# Fitting a minibinder to a PIN domain

The surface in question belongs to a PIN domain-containing protein from Gemmatimonadota. It spans several helices and adjoining strands, mixing nonpolar side chains with charged ones. The binder is a 74-residue miniprotein.

Target sequence: MLALAYPLDQYHHVAVNVGRKHRAAGGRFVGTLLVVSELHTLLLHRRGPADARRVVGALLSDPFHEWVDVTVELARSAVSAWLERFADQRFTLCDAVSFEVMRRQQLTTAFAFDDDFVTAGFEVLR

Starting binder: MEEYMFYMLRLDGDSITLRSARRRPPPEGEEGRRRARRRRERPEEPRIFSFRNVDELIEFLEAITGLAARRRAA

Modelled complex:
């Protein structure tokens, strides 16, 4: 309903509000170390070394953020499960590892039922 | 039911995407699975947050980590 009344700058204000509410409810933010690396590279390129260090340092120190280590085993699983299976998609290794972490953190029964959900979500990315 | 916000960093020009995800309990039996797929469930759809540029992404990250308050020391 109210989405029709929002100006453009309210899109990221909506995201900020959602993120704050998620944190206030005790929700967690999850990412992989590869995401941290890509984020640092992006910030370094667009904002410079001081801002990149400051933002990434805060993310790594924040108790509401859970950062998943990327082992060789996890990366190999991600290549097999995502890059090889969806060979016509332009997934980065970072994407594939994130998909594999998401898969592993769900219940086994949910994965068996949610093949269409997971596939549909990733098939949108072409 | 636990909610997580997963970072899926995608660079499409100046677009940056953050994706939320939820862990759903499995529906009971095969009939339950069919009903769950047909039912409209807005809270279970992934939420995708797109930022127009790095500055908007930084504002988001600073807000959820508390960094925004530190810039006013000048």

All structures and binding effects here are computed estimates that only experiments could confirm. Each candidate carries substitutions in the binder and is compared with the template, the best design so far. The first template has no reliably modelled placement on the target, so its contacts are unknown.

## Helix 2 and the N-terminal loop

Could F to N at position 60, in helix 2, weaken the interaction?

Prediction: Yes, it likely does. The placement stays uncertain, but a small amide may be a poor replacement for a nonpolar ring.

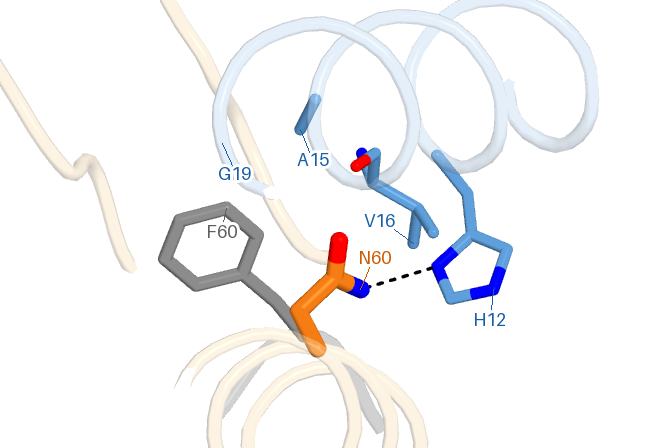
F to N at position 60 beside target H12, A15 and V16, with the old side chain gray, the new one orange and target residues blue. Each close-up shows one of several predicted models, with close polar atoms joined by dashes; the text follows the consensus of the predictions, so the two can differ.

Does E to N at position 3, in the opening loop, gain or lose affinity?

Prediction: Neither. Removing this charge leaves the docking unresolved.

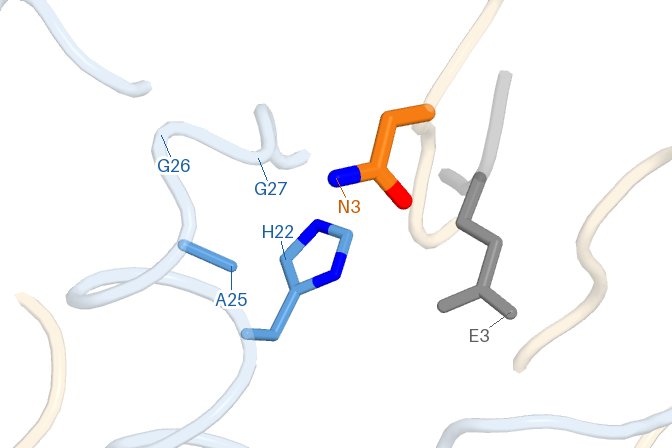
E to N at position 3, with target H22, A25 and G27.

Is helix 2 with E to S at position 56, E to R at 62 and I to V at 64 expected to keep, gain or lose binding?

Prediction: Likely to keep it. The charge shifts considerably, yet no dependable pose emerges.

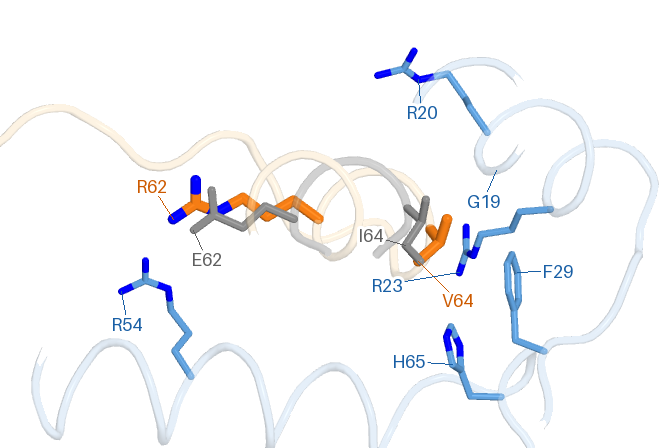
I to V at 64 and E to R at 62, with target R23, F29 and R54.

Should I prioritize E to S at position 59, also in helix 2?

Prediction: No particular reason; binding looks unchanged, and the placement remains unsettled.

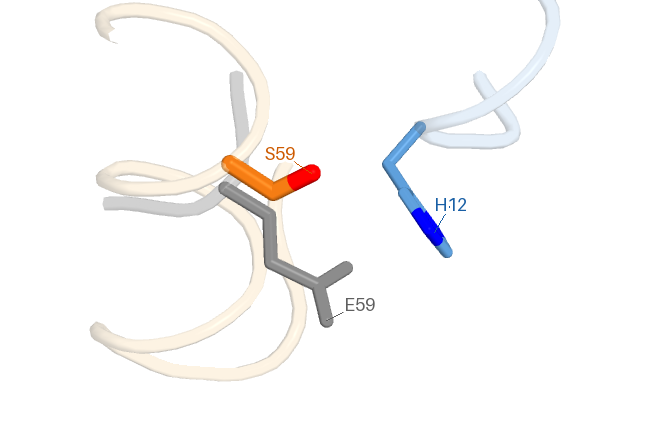
E to S at position 59, with target H12.

## The strands and their neighbours

Is it favourable to combine M to G at position 5 (strand 1), R to L at 23 (strand 2), and the loop substitutions R to I at 24 and P to G at 27?

Prediction: Unfavourable. The glycines may loosen the fold, though no trustworthy contacts support that explanation.

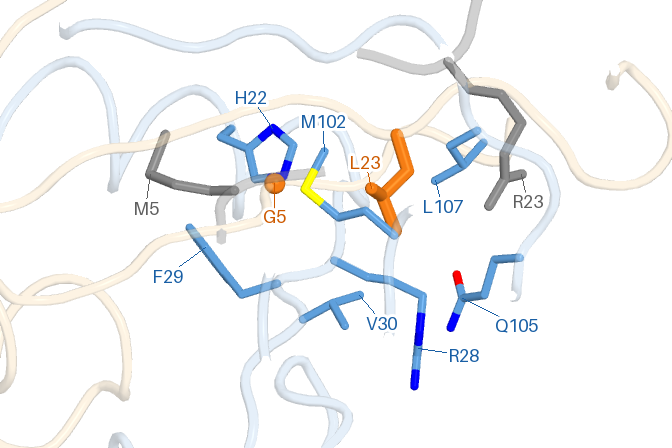
M to G at 5 and R to L at 23, with target F29, V30 and M102.

Could R to K at position 47, in strand 3, weaken the interaction?

Prediction: Unlikely; it should stay similar. Lysine keeps the charge and makes no lasting contact with the target.

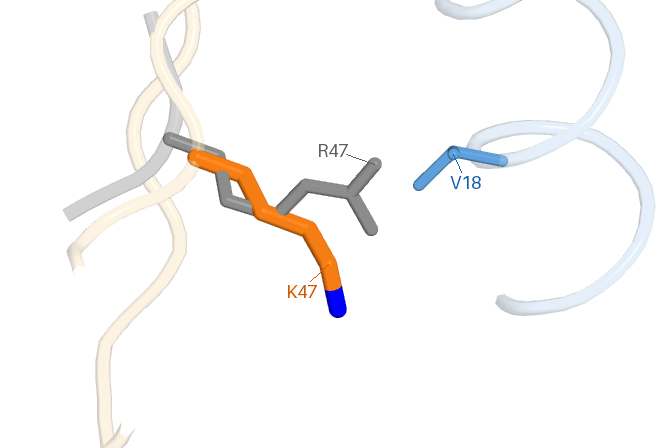
R to K at position 47, with target V18.

Is affinity gained or lost with R to I at position 24 and P to A at 26, in a loop, plus P to M at 46, in strand 3?

Prediction: Neither. The added nonpolar side chains bring no well-defined complex.

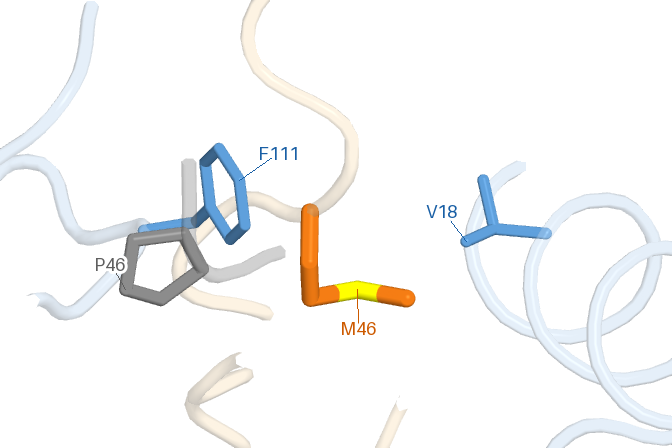
P to M at position 46, with target V18 and F111, the old binder overlaid on the new pose.

Would R to H at position 47, back in strand 3, keep, gain or lose binding?

Prediction: Likely to keep it. Histidine only grazes target V18. Since lysine is tolerated too, this position seems peripheral.

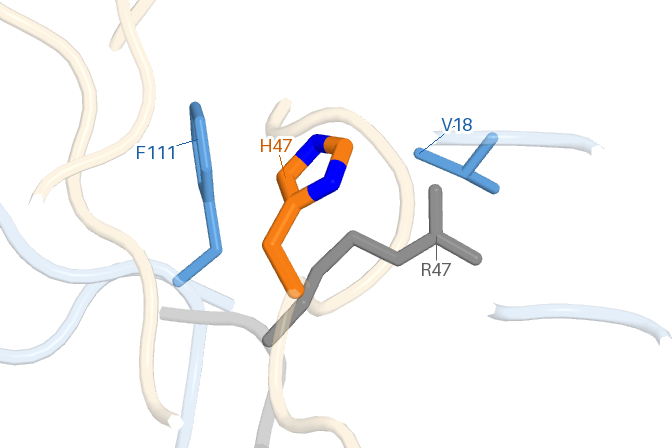
R to H at position 47, with target V18 and F111.

Should I prioritize F to L at position 49, in strand 3, with E to L at 56, F to V at 60 and L to Y at 61, in helix 2?

Prediction: No; binding falls. Losing the phenylalanine rings may matter, but the pose is uncertain and the effects cannot be separated.

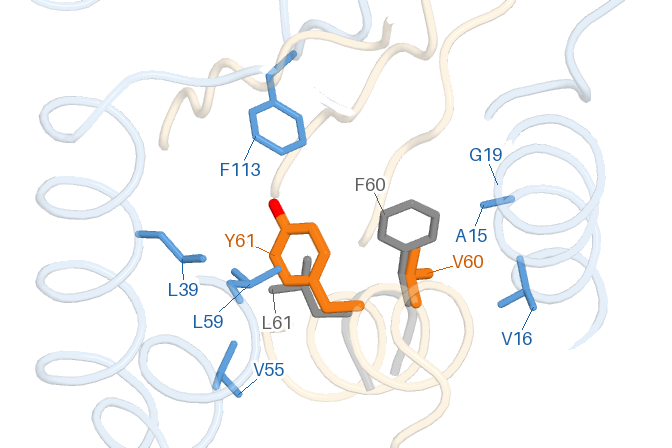
L to Y at 61 and F to V at 60, with target V16, L39 and L59.

Are L to E at position 9 and R to W at 10 (strand 1), F to Y at 49 (strand 3) and E to R at 56 (helix 2) favourable together?

Prediction: Unfavourable. Without a reliable pose, the cause remains open.

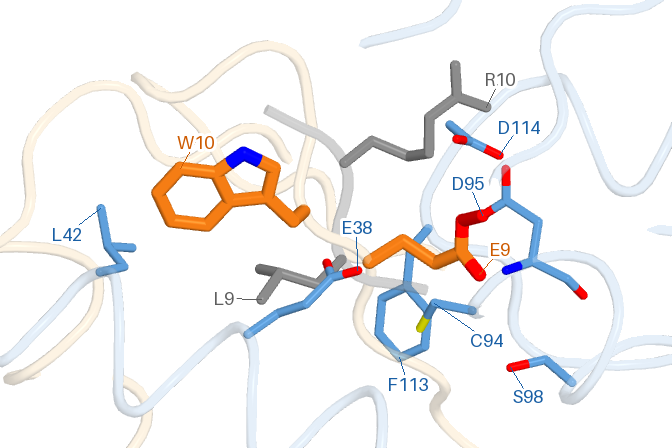
L to E at 9 and R to W at 10, with target E38, L42 and D95.

Could R to A at position 19 and A to V at 21, in strand 2, with L to R at 67, in the final loop, weaken the interaction?

Prediction: Unlikely; they should strengthen it, and this candidate becomes the template. The binder now docks in a defined way, with V21 against target M102, while A19 and R67 find no stable partner. The added nonpolar contact may help, but no substitution is tested alone.

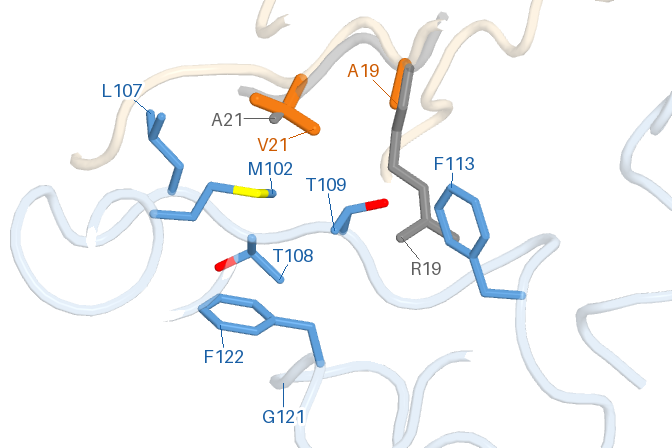
R to A at 19 and A to V at 21, with target M102, L107 and F122.

## The interface at strands 1 and 3 and helix 2

Binder F49, in strand 3, rests against target Q10, V14, A15 and V18. Does F to A at position 49 gain or lose affinity?

Prediction: It loses affinity, and the defined pose disappears. A methyl group probably cannot cover this largely nonpolar helix face.

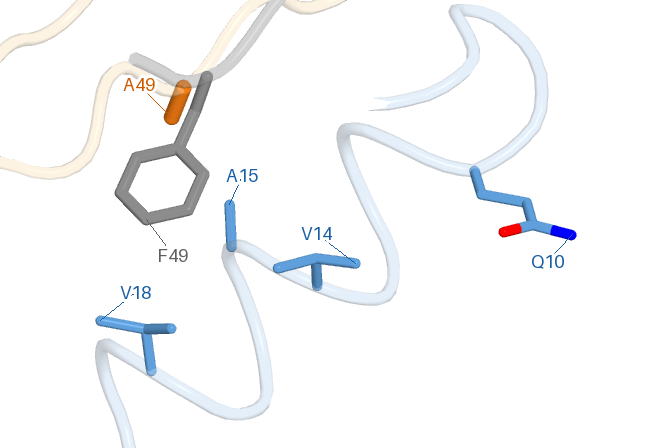
F to A at position 49, with target Q10, V14, A15 and V18.

Binder F6, in strand 1, meets target V30, S98, V101 and M102; binder E56 touches target H12, and F49 lies as before. Would F to L at position 6, F to Y at 49 and E to L at 56 keep, gain or lose binding?

Prediction: Likely to lose it, along with the reliable docking. Several contact sites change together, so none can take the blame alone.

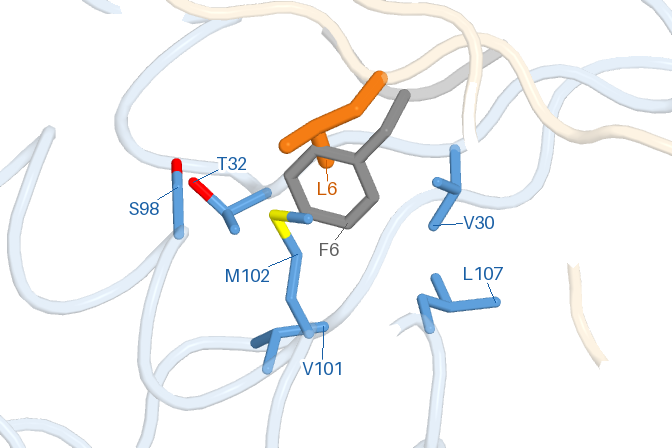
F to L at position 6, with target V30, V101 and M102.

Should I prioritize F to K at position 6, R to S at 47, I to Y at 58 and T to W at 65? Besides F6's contacts, binder R47 brushes target V14 and V18; in helix 2, I58 meets target L43, R47 and V55, and T65 meets target L59 and D62.

Prediction: No; binding falls sharply and the pose becomes uncertain. A charge in a greasy patch and bulky rings on the helix are both plausible causes.

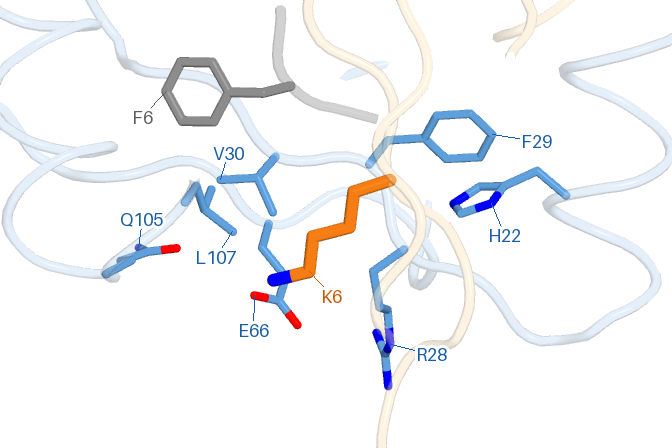
F to K at position 6, with target F29, V30 and Q105, the candidate overlaid on the earlier pose.

Binder E62, in helix 2, forms a salt bridge with target R54. Is E to P at position 62 favourable or unfavourable?

Prediction: Strongly unfavourable, with no dependable pose left. Proline removes the charge and lacks the backbone NH a helix needs. Arginine was tolerated here in an earlier, poorly docked combination, so helix distortion seems the likelier cause.

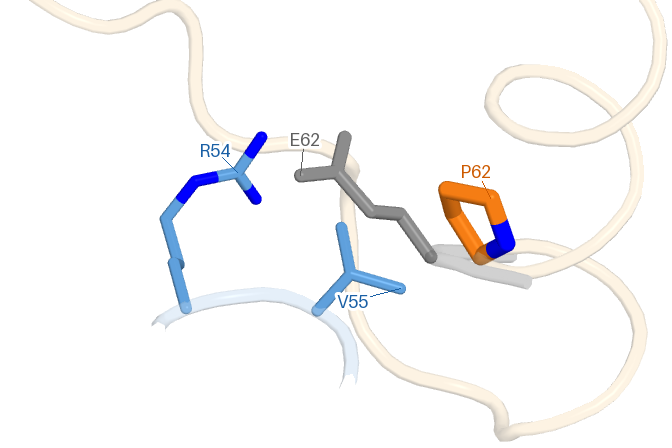
E to P at position 62, with target R54 and V55.

Could F to Y at position 6, where the ring meets target V30, S98, V101 and M102, weaken the interaction?

Prediction: Unlikely; it should stay similar. Tyrosine keeps target V30 and M102, reaches L107 and hydrogen-bonds to Q105. It gives up target S98 and V101, and binder V21 leaves target M102, so gains and losses may cancel. The template keeps phenylalanine.

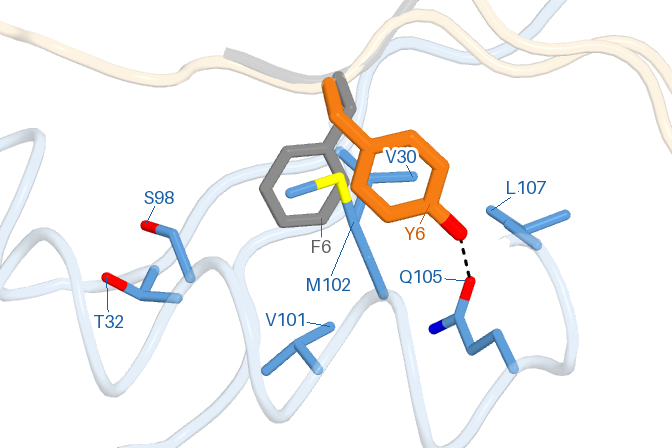
F to Y at position 6, with target V30, M102, Q105 and L107.

## The tail and the sheet

Binder A69, in the final loop, has no persistent target contact. Does A to L at position 69 gain or lose affinity?

Prediction: It gains affinity and is carried forward. Leucine lies against target V55, and its backbone hydrogen-bonds to target R54, probably anchoring the tail. Elsewhere, binder E2, M5 and L11 gain contacts while Y7 and F49 lose some, so the benefit may not be purely local.

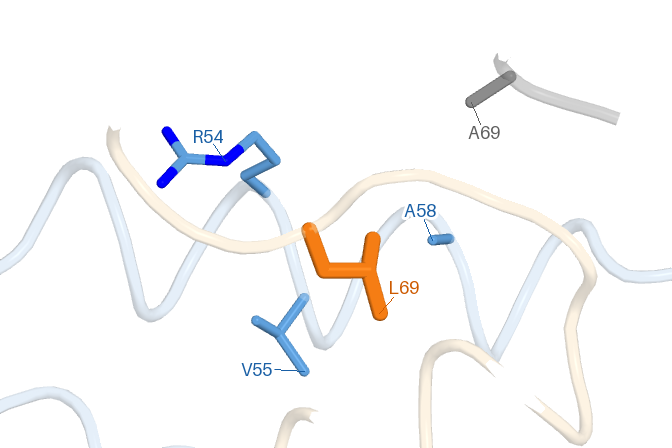
A to L at position 69, with target R54, V55 and A58, the old binder overlaid on the new pose.

Binder M8, in strand 1, touches target S98 and F99. Would M to N at position 8 keep, gain or lose binding?

Prediction: Likely to gain binding, making this the template. Asparagine gives up target F99 but hydrogen-bonds to D95 and S98, suggesting that a short amide suits this polar spot. Binder E3 also gains target H22, while binder L9 loses target V35.

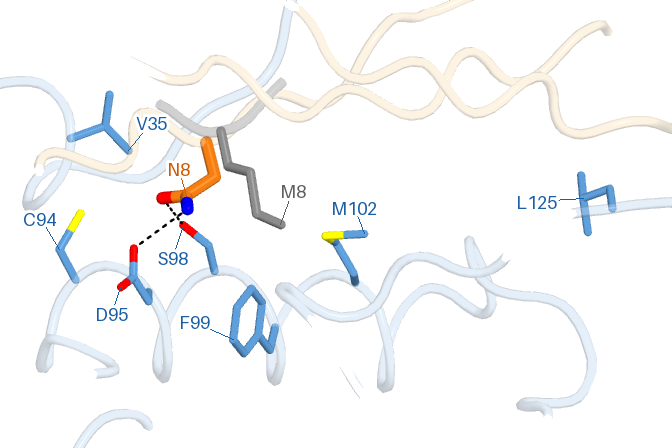
M to N at position 8, with target D95, S98 and F99.

Should I prioritize E to N at position 3, A to N at 19, R to G at 40 and S to R at 50? Binder E3 touches target H22 and pairs backbones with target R28; A19 and the loop residue R40 have no stable partners; S50, in strand 3, skims target Q10 and H12.

Prediction: Yes; binding rises, and all are kept. N3 retains only the backbone pairing, N19 reaches target F99, G40 stays free, and R50 lightly touches target L8, Y11 and H12. Binder Y7 and L9 gain nonpolar contacts with target V30 and V35 respectively. The added packing may help, but the credit cannot be divided.

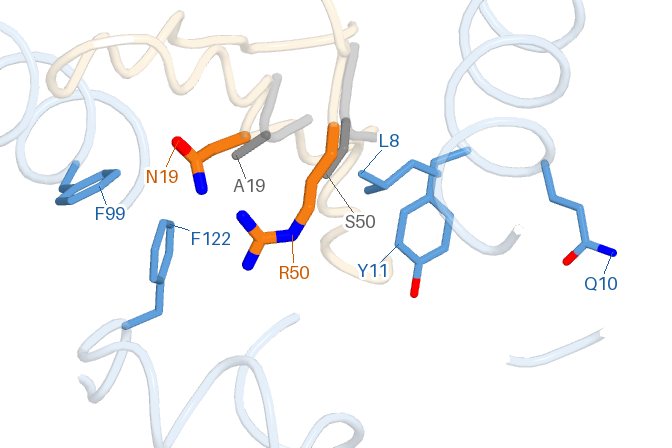
S to R at 50 and A to N at 19, with target L8, Y11 and F99.

## What this target wants

That last candidate is the best overall, with a well-defined modelled interface and predicted binding far better than the start.

Final binder: MENYMFYNLRLDGDSITLNSVRRRPPPEGEEGRRRARRRGERPEEPRIFRFRNVDELIEFLEAITGRALRRRAA

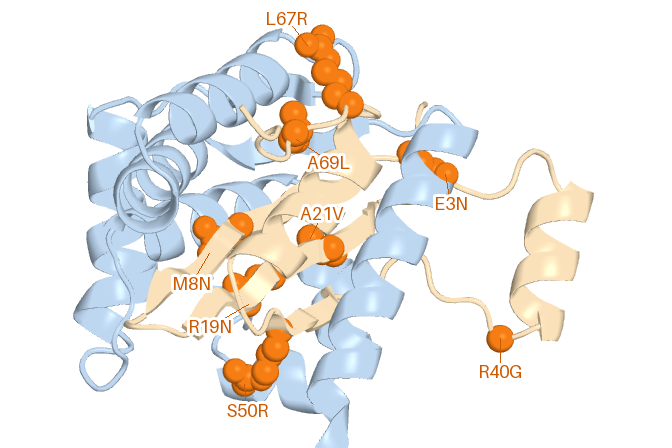
The final complex, target pale blue and binder pale orange, with side chains that differ from the start as orange spheres.

The predictions favor a binder whose N3, M5 and Y7 pair backbones with the target strand at R28 to V30. They favor an aromatic ring at position 6 against target V30 and M102, beside valine at 21, and asparagine at 8 for target D95 and S98.

Phenylalanines at binder positions 49 and 60 cover the target helix around A15, while I58, L61 and L69 meet target L43, L59 and V55 respectively. Salt bridges link binder R10 to target D95, and binder D12, D14 and D55 to target R90, R46 and R47, though these are not tested individually.

The predictions argue against shrinking position 49 to alanine, making position 60 a small polar residue or putting proline into helix 2. Lysine at position 6 is also suspect, although it appears only in combination.